User: The target is heme oxygenase from Flavobacteriaceae, with this sequence: MLNKLREATQQLHKDIEGGNTAGLIIDHSITLEQYKKLLLQNFVAYKITEEKITKQIPTYSQDKTERLSQDLLNLKVDTSIVKDFENNFNVNTPAEAWGAWYVVEGSSLGGMIISKNIKECKALAMMDEHYFFSGKRQNVKGWKQYCKDLKSKDFSEKEEIEAINKAKETFQFFGRIFKEV

The starting minibinder is: MDSEFVQGYLGQIDSIVERLEAPGKISFSDAIHEMQEIIRFADGDDDQIVEVADVLIDRVFEARDAQ

Backbone model:
């Protein structure tokens, strides 16, 4: 199942990495206003996706949403725009939730590279904490646990198709958010 | 010091660094993508993955900074 998800989504994942402003952190050139926007874009993507996963998998922990919420609160960023996108993404079965979950956990690993560079961004020097982008070990633990749990599940052919298709849709949804927010 | 687990990835790490240092082979953005793929799909426990990620990041960024 993991290899099927990887193969079906690898290009979509690469595409969204090229389409967001996290590269400005790696260049150390990001401004505070660009950083606020990047956090807001991530919040819209993760909040909607994690809430929809939780409806299908009630034990799901919305830890990325929680960390983003703390950063945005500290920076006094208005998050009301999330309402404009809530109807643009849905998770209708537990199998689909496993597909969306793949995207959430796999995308959060990019934060390890960001966390190394963020402390060299002079425009962010006044910030004491970066809750979302400081979670290097937490993100690795989340991804490895997801992979372990995924390998232990027995998916029917229909459930595999549902998970794969939702994983693609989730990457496409993330890409839309990074363009429009 | 590099653990036995990290030693299993040194060939892939060296390949990324060599191609990044060679003019016109890969971009830094390409190197970042290849690092993320290694980290994402490495076959190890949490501590082993973090160790590989740290070595990858340090060596790839050192190669970029030397240019």
């Amino acid at each position: 199942m993991l290899n099927k998800l990887r193969e079906a989504t690898q290009q979509l994942h690469k595409d969204i990495e090229g389409g967001n402003t996290a590269g400005l952190i790696i260049d150390h050139s990001i401004t505070l206003e660009q950083y606020k926007k990047l956090l807001l874009q991530n919040f819209v993507a993760y909040k909607i996706t994690e809430e929809k996963i939780t409806k299908q998998i009630p034990t799901y922990s919305q830890d990325k949403t929680e960390r983003l919420s703390q950063d945005l609160l500290n920076l006094k960023v208005d998050t009301s725009i999330v309402k404009d996108f809530e109807n643009n993404f849905n998770v209708n079965t537990p199998a689909e939730a496993w597909g969306a979950w793949y995207v959430v956990e796999g995308s959060s690993l990019g934060g390890m590279i960001i966390s190394k560079n963020i402390k060299e961004c002079k425009a962010l020097a006044m910030m004491d904490e970066h809750y979302f982008f400081s979670g290097k070990r937490q993100n690795v633990k989340g991804w490895k646990q997801y992979c372990k749990d995924l390998k232990s599940k027995d998916f029917s052919e229909k459930e595999e198709i549902e998970a794969i298709n939702k994983a693609k849709e989730t990457f496409q949804f993330f890409g839309r958010i990074f363009k429009e927010v | 010091m590099d653990s036995e687990f990290v030693q299993g990835y040194l060939g892939q790490i060296d390949s990324i660094v060599e191609r990044l240092e060679a003019p016109g082979k890969i971009s830094f953005s390409d190197a970042i993508h290849e690092m993320q793929e290694i980290i994402r799909f490495a076959d190890g426990d949490d501590d082993q993955i973090v160790e590989v990620a740290d070595v990858l990041i340090d060596r790839v960024f050192e190669a970029r900074d030397a240019q």

No binder here has been made or tested, and all structures and binding effects are predictions.

How would you describe the impact on binding of mutating the binder's serine 27 to glutamate and arginine 40 to glutamine?

Expert: Positive, most likely, and this design becomes the reference. Loop position 27 has no steady target contact either way. In helix 2, Gln40 keeps the arginine's contacts with target Leu109 and Trp143 but gives up hydrogen bonds to His13 and Gly106 and a salt bridge to Glu17. Those losses don't explain the predicted gain.

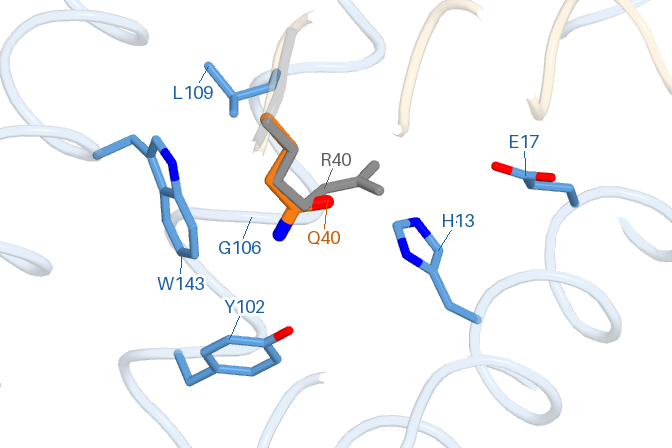
Arginine 40 to glutamine near target His13, Glu17, Leu109 and Trp143, with the old side chain gray, the new one orange and target residues blue. Throughout, dashed lines are the polar contacts of just the one model drawn; the discussion ignores those that don't recur across predictions.

User: Choose one label, beneficial, detrimental or neutral, for aspartate 2 to asparagine, glutamine 40 to glutamate and aspartate 54 to glutamate.

Expert: Strongly detrimental, by prediction. Position 2 makes no steady contact, and Glu54 in helix 3 keeps the salt bridge to target Lys136. Glu40 holds target Trp143 but loses Leu109, while the binder's His33 and Gln36 also lose contacts. A charge may be awkward beside those nonpolar residues in this pose.

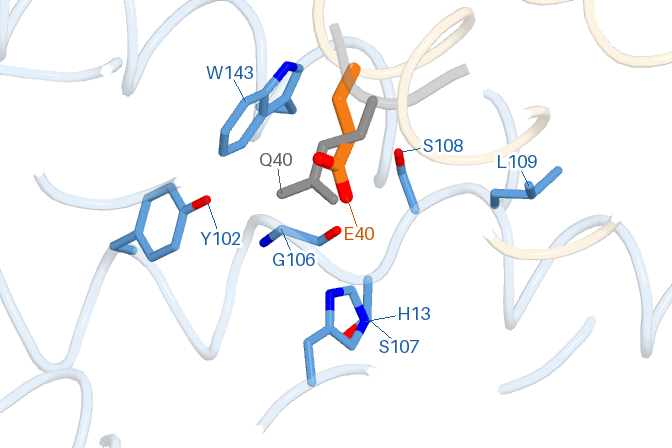
Glutamine 40 to glutamate, with target Gly106, Leu109 and Trp143.

User: Is there a gain of affinity from isoleucine 39 to phenylalanine, isoleucine 49 to lysine and arginine 64 to leucine?

Expert: No, predicted affinity falls sharply, and no reliable pose emerges. In the reference, Ile39 in helix 2 grazes target Met112 and Ile113. In helix 3, Ile49 rests against target Val140 and Lys144, and Arg64 hydrogen-bonds to the backbone of target Ile26. A bulky ring at 39 or a positive charge beside that lysine could be responsible.

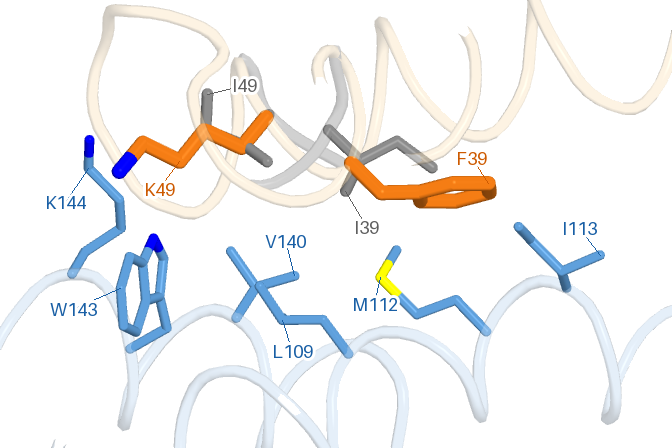
Isoleucine 49 to lysine and isoleucine 39 to phenylalanine, overlaid on the reference pose near target Met112, Val140 and Lys144.

User: Evaluate glutamine 36 to tyrosine, glutamate 37 to glutamine and isoleucine 49 to methionine against the reference.

Expert: This design probably underperforms it. In helix 2, Tyr36 trades target Ile113 for His13, Leu109, Gly110 and a hydrogen bond to the Gly106 backbone. Gln37 replaces a salt bridge to target Arg6 with a hydrogen bond and loses Gln10, while Met49 keeps the isoleucine's partners. Extra contacts need not mean a better fit.

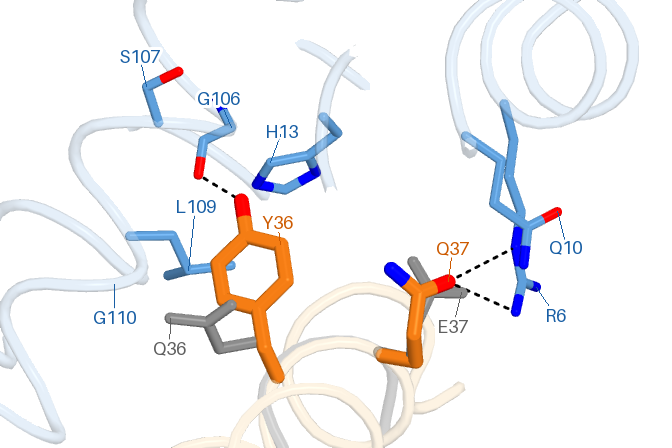
Glutamine 36 to tyrosine and glutamate 37 to glutamine, with target Arg6, Gln10, His13 and Leu109.

User: What is the impact of aspartate 58 to alanine and phenylalanine 61 to methionine, both in helix 3?

Expert: Negative, most likely. Ala58 cannot form the salt bridge to target Lys116. Of the phenylalanine's target partners, Ile26, Ile113 and Asn117, Met61 keeps only Ile113. The lost charge pairing may matter, though the pose also shifts.

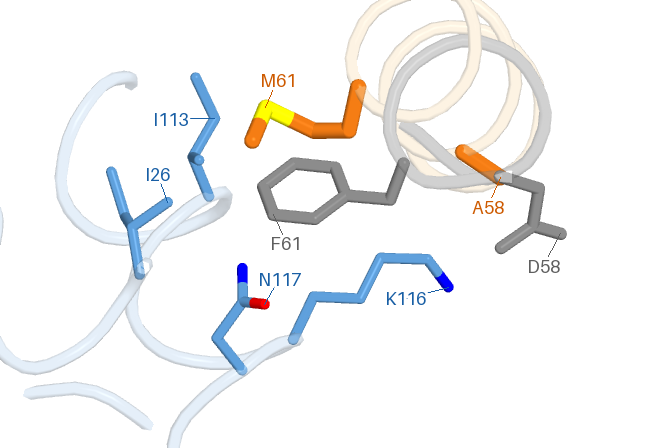
Phenylalanine 61 to methionine and aspartate 58 to alanine, with target Ile26, Ile113, Lys116 and Asn117.

User: Which label fits glutamate 37 to arginine, phenylalanine 41 to glutamine and aspartate 46 to tyrosine?

Expert: Detrimental, as modelled. Arg37 puts a positive charge beside target Arg6, where a salt bridge had been. Gln41 in helix 2 gives up the ring's packing against target Leu2 and Arg6. In helix 3, Tyr46 adds target Lys144 to the existing Lys141 contact, apparently without compensating.

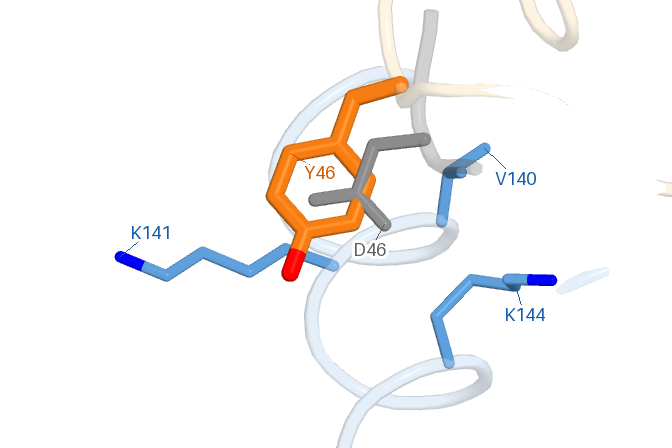
Aspartate 46 to tyrosine, with target Val140, Lys141 and Lys144.

User: Do glutamate 37 to lysine, aspartate 54 to glutamate and phenylalanine 61 to leucine increase affinity?

Expert: Yes, predicted affinity improves, making this the reference. Lys37 lies against target Arg6 without the former salt bridge, Glu54 adds packing to its bridge with target Lys136, and Leu61 only skims the phenylalanine's partners. The binder shifts, bringing its Ser29 against target His13, Lys14 and Glu17. That new seating may explain why losing contacts at 37 and 61 is tolerated here.

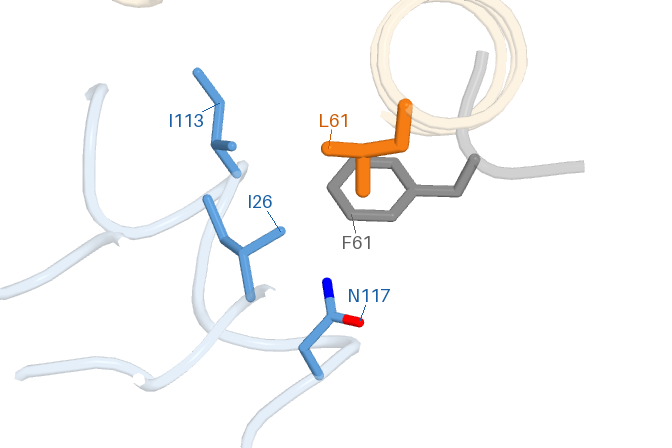
Phenylalanine 61 to leucine, with target Ile26, Ile113 and Asn117.

User: How does a design with glutamate 54 to tyrosine and arginine 64 to methionine compare with the reference?

Expert: It probably underperforms by a wide margin. Tyr54 leaves target Lys136 for Met112, and Met64 swaps a salt bridge with target Asp27 for packing on Ile26. Nonpolar contact seems a poor substitute for these charge pairs.

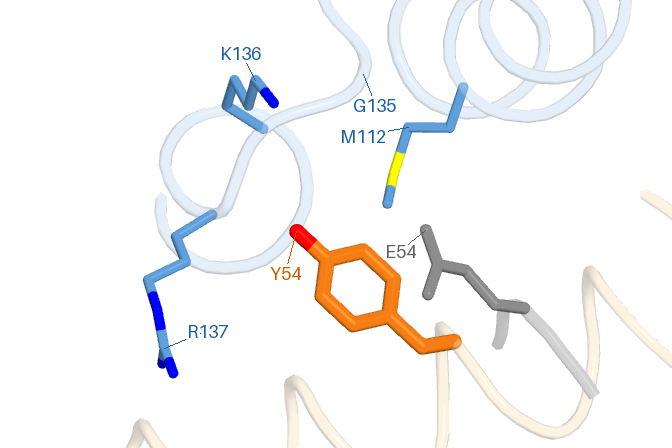
Glutamate 54 to tyrosine, with target Met112, Lys136 and Arg137.

User: How would you describe the impact of aspartate 46 to glutamine and glutamate 54 to arginine?

Expert: Strongly negative, most likely. Gln46 loses a salt bridge to target Arg137 and touches Lys141 instead. Arg54 loses the bridge to target Lys136 and finds no steady partner. Removing acids and adding a base plausibly suits this positive patch poorly.

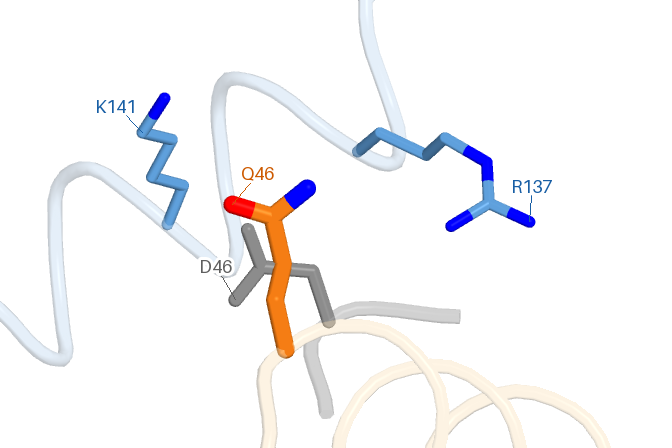
Aspartate 46 to glutamine, with target Arg137 and Lys141.

User: Choose a label for aspartate 30 to histidine, histidine 33 to asparagine and methionine 35 to glycine, all in helix 2.

Expert: Highly detrimental, the predictions say. His30 exchanges a salt bridge with target Lys14 for a hydrogen bond to Gln10, and Asn33 loses the hydrogen bond to target His13. Gly35 has no side chain to cover target Leu109 and Met112, and glycine also tends to destabilize helices. Any of these could contribute.

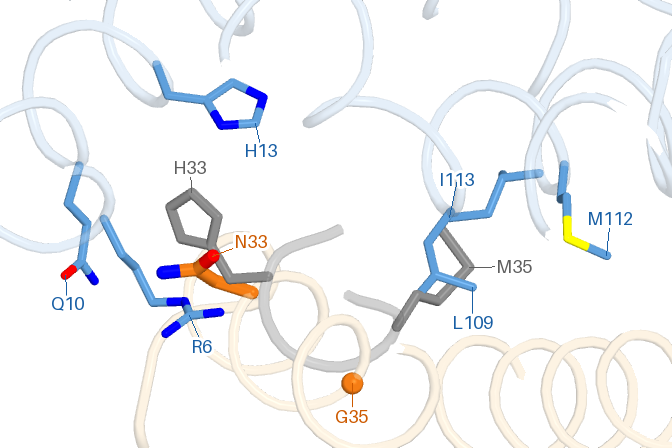
Histidine 33 to asparagine and methionine 35 to glycine, with target Gln10, His13, Leu109 and Met112.

User: Are proline 23 to lysine and aspartate 45 to threonine gain-of-affinity mutations?

Expert: Together, yes: computed affinity improves, and both enter the reference. Neither position 23 in helix 1 nor loop position 45 touches the target steadily, before or after, so contacts don't explain it. An effect on the binder's own fold is possible.

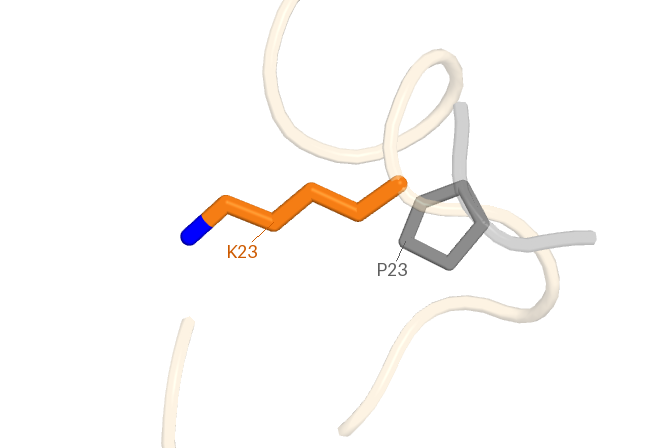
Proline 23 to lysine, with no target residue close enough to draw.

User: Evaluate isoleucine 39 to valine, glutamine 40 to glutamate and alanine 53 to leucine.

Expert: This design probably outperforms the reference, and replaces it. Val39 keeps target Val140, Trp143 and Lys144 while releasing Leu109. In helix 3, Leu53 packs against target Met112, which alanine scarcely reached. Gln40 touched target Cys147, and Glu40 adds Leu2 and a salt bridge to Lys151. In round 2's earlier pose the same glutamate had no such partner, which may account for the difference, though neither round isolates it.

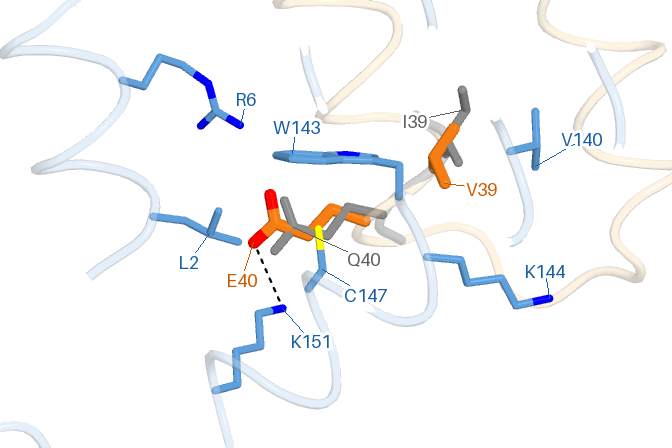
Isoleucine 39 to valine and glutamine 40 to glutamate, with target Leu2, Val140, Trp143, Cys147 and Lys151.

User: What impact do methionine 35 to arginine and leucine 53 to valine have?

Expert: Very negative, most likely, with no dependable pose predicted. Met35 had covered target Leu109, Met112 and Ile113, with Leu53 also on Met112. Arginine would bring charge into that hydrophobic patch, and valine has less reach.

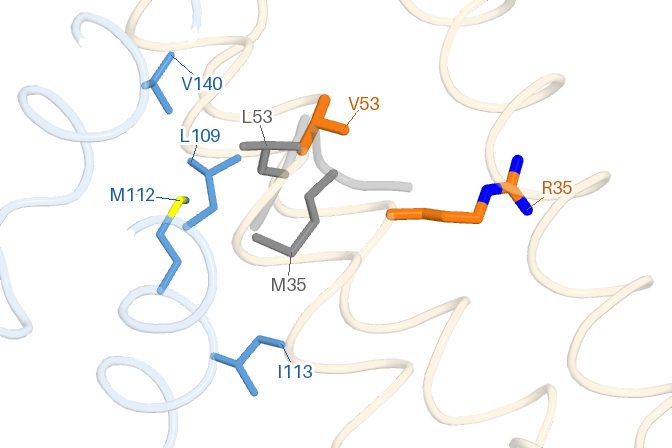
Methionine 35 to arginine and leucine 53 to valine, overlaid on the reference pose near target Leu109, Met112 and Ile113.

User: How would you label glutamine 36 to valine, glutamate 40 to glycine and glutamate 54 to leucine?

Expert: Detrimental, by prediction. Val36 keeps target Trp143 but loses Leu109 and the hydrogen bonds to Arg6 and Gly106. Gly40 loses all steady contact, including the bridge to target Lys151. Leu54 still packs against target Lys116 and Lys136 and adds Met112, but cannot pair charges. The missing polar bonds are a plausible cause.

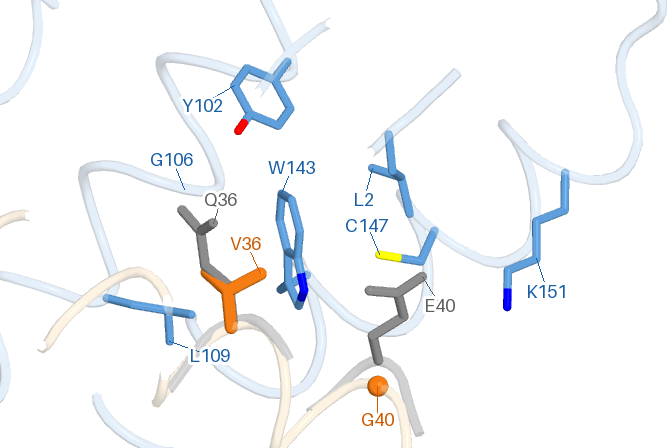
Glutamine 36 to valine and glutamate 40 to glycine, with target Gly106, Leu109, Trp143 and Lys151.

User: Does affinity rise with glutamate 27 to methionine, serine 29 to isoleucine and phenylalanine 41 to tryptophan?

Expert: No, predicted affinity is about unchanged, so the reference stays. Met27 moves from target Lys14 to Glu17, removing a like-charge pairing. Ile29 in helix 2 keeps the packing and backbone bond but loses serine's side-chain bond to target Glu17. Either ring at 41 just brushes target Lys151. Gains and losses may cancel.

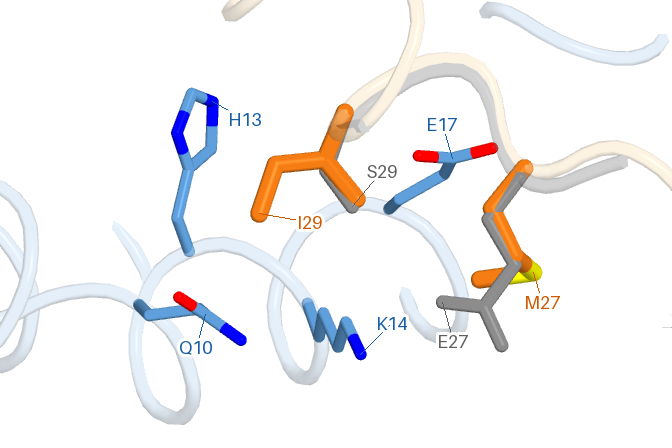
Serine 29 to isoleucine and glutamate 27 to methionine, with target His13, Lys14 and Glu17.

User: Evaluate glutamate 27 to serine, phenylalanine 28 to tryptophan and aspartate 46 to arginine.

Expert: This design probably matches the reference, which is retained. Ser27 hydrogen-bonds to target Glu17 instead of repelling it, and Trp28 in helix 2 keeps the contacts with target Glu17, Ile26 and Ile113. Arg46 loses a salt bridge to target Lys144 and approaches the like-charged Arg137, a cost perhaps offset elsewhere.

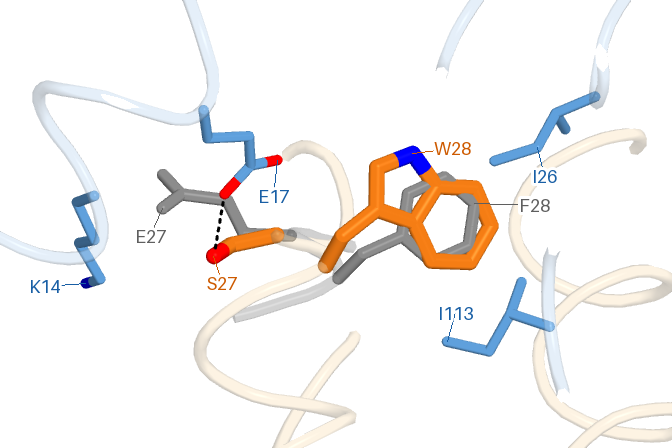
Phenylalanine 28 to tryptophan and glutamate 27 to serine, with target Glu17, Ile26 and Ile113.

User: Describe the impact of threonine 45 to serine and arginine 64 to lysine.

Expert: Negligible, most likely, and neither is kept. Both mutations are conservative. Position 45 only grazes target Lys144 with either side chain, and position 64 has no steady partner in either design.

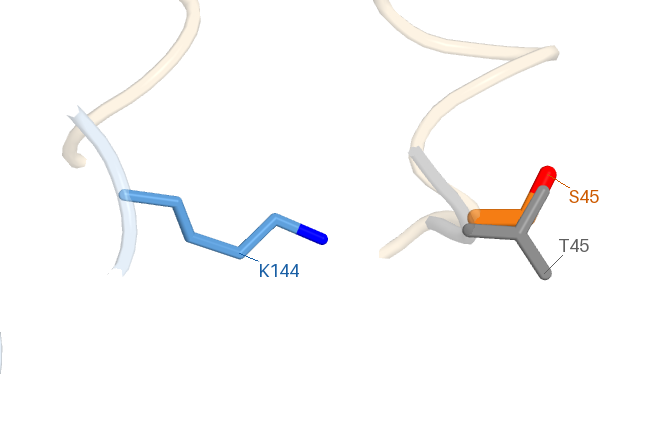
Threonine 45 to serine, with target Lys144.

User: Choose a label for glutamine 7 to glutamate, glutamate 27 to tyrosine and histidine 33 to glutamate.

Expert: Neutral, as modelled, leaving the reference in place. Position 7 in helix 1 has no steady contact either way. Tyr27 keeps target Lys14 and packs against Glu17 without repelling it. Glu33 still lies against target Arg6 and Gln10, and its hydrogen bond moves from His13 to Gln10, apparently an even exchange.

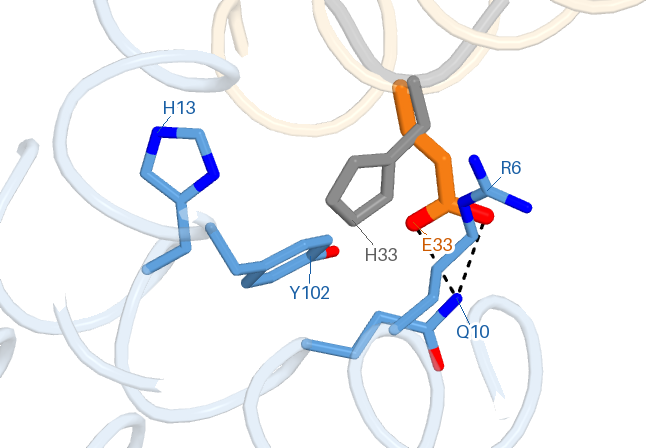
Histidine 33 to glutamate, with target Arg6, Gln10 and His13.

User: Which design is best overall?

Expert: The round 12 design, which carries the mutations kept from rounds 1, 7, 11 and 12. It is predicted to bind far better than the start, with a confidently modelled interface: MDSEFVQGYLGQIDSIVERLEAKGKIEFSDAIHEMQKIVEFADGTDDQIVEVLEVLIDRVLEARDAQ

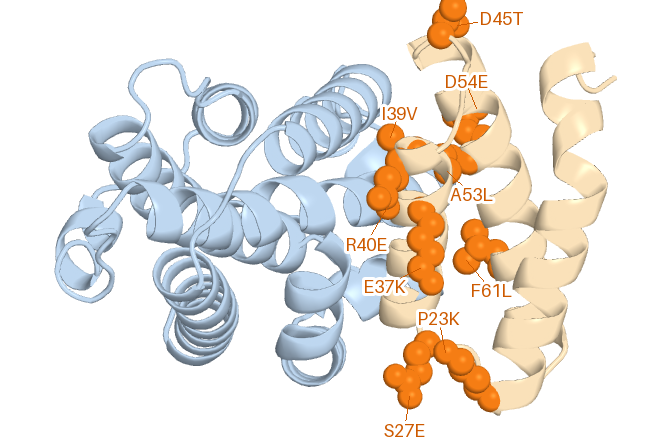
The final complex, with the target pale blue, the binder pale orange and side chains that differ from the start as orange spheres.

User: What does this target want from a binder?

Expert: The predictions favor a hydrophobic center flanked by acids, presented by helices 2 and 3, though mutations always came in groups and individual roles are inferred. The binder's Met35, Leu53 and Ile57 cover the target's Leu109, Met112 and Ile113 patch, Val39 and Ile49 meet Val140 and Lys144, and an aromatic residue at 28 reaches Ile26.

Around that center, the binder's Asp30, Glu40, Asp47, Glu54 and Asp58 pair with target Lys14, Lys151, Arg137, Lys136 and Lys116, respectively. Polar side chains at binder positions 33 and 36 supply hydrogen bonds around target Arg6, Gln10, His13 and Gly106. Positions 27, 45 and 46 look more tolerant, while preferences at 37 and 40 seem to depend on the pose.

The predictions argue against glycine or charge at 35, lysine at 49, bulky rings at 36 or 39, and giving up the acids at 54 and 58.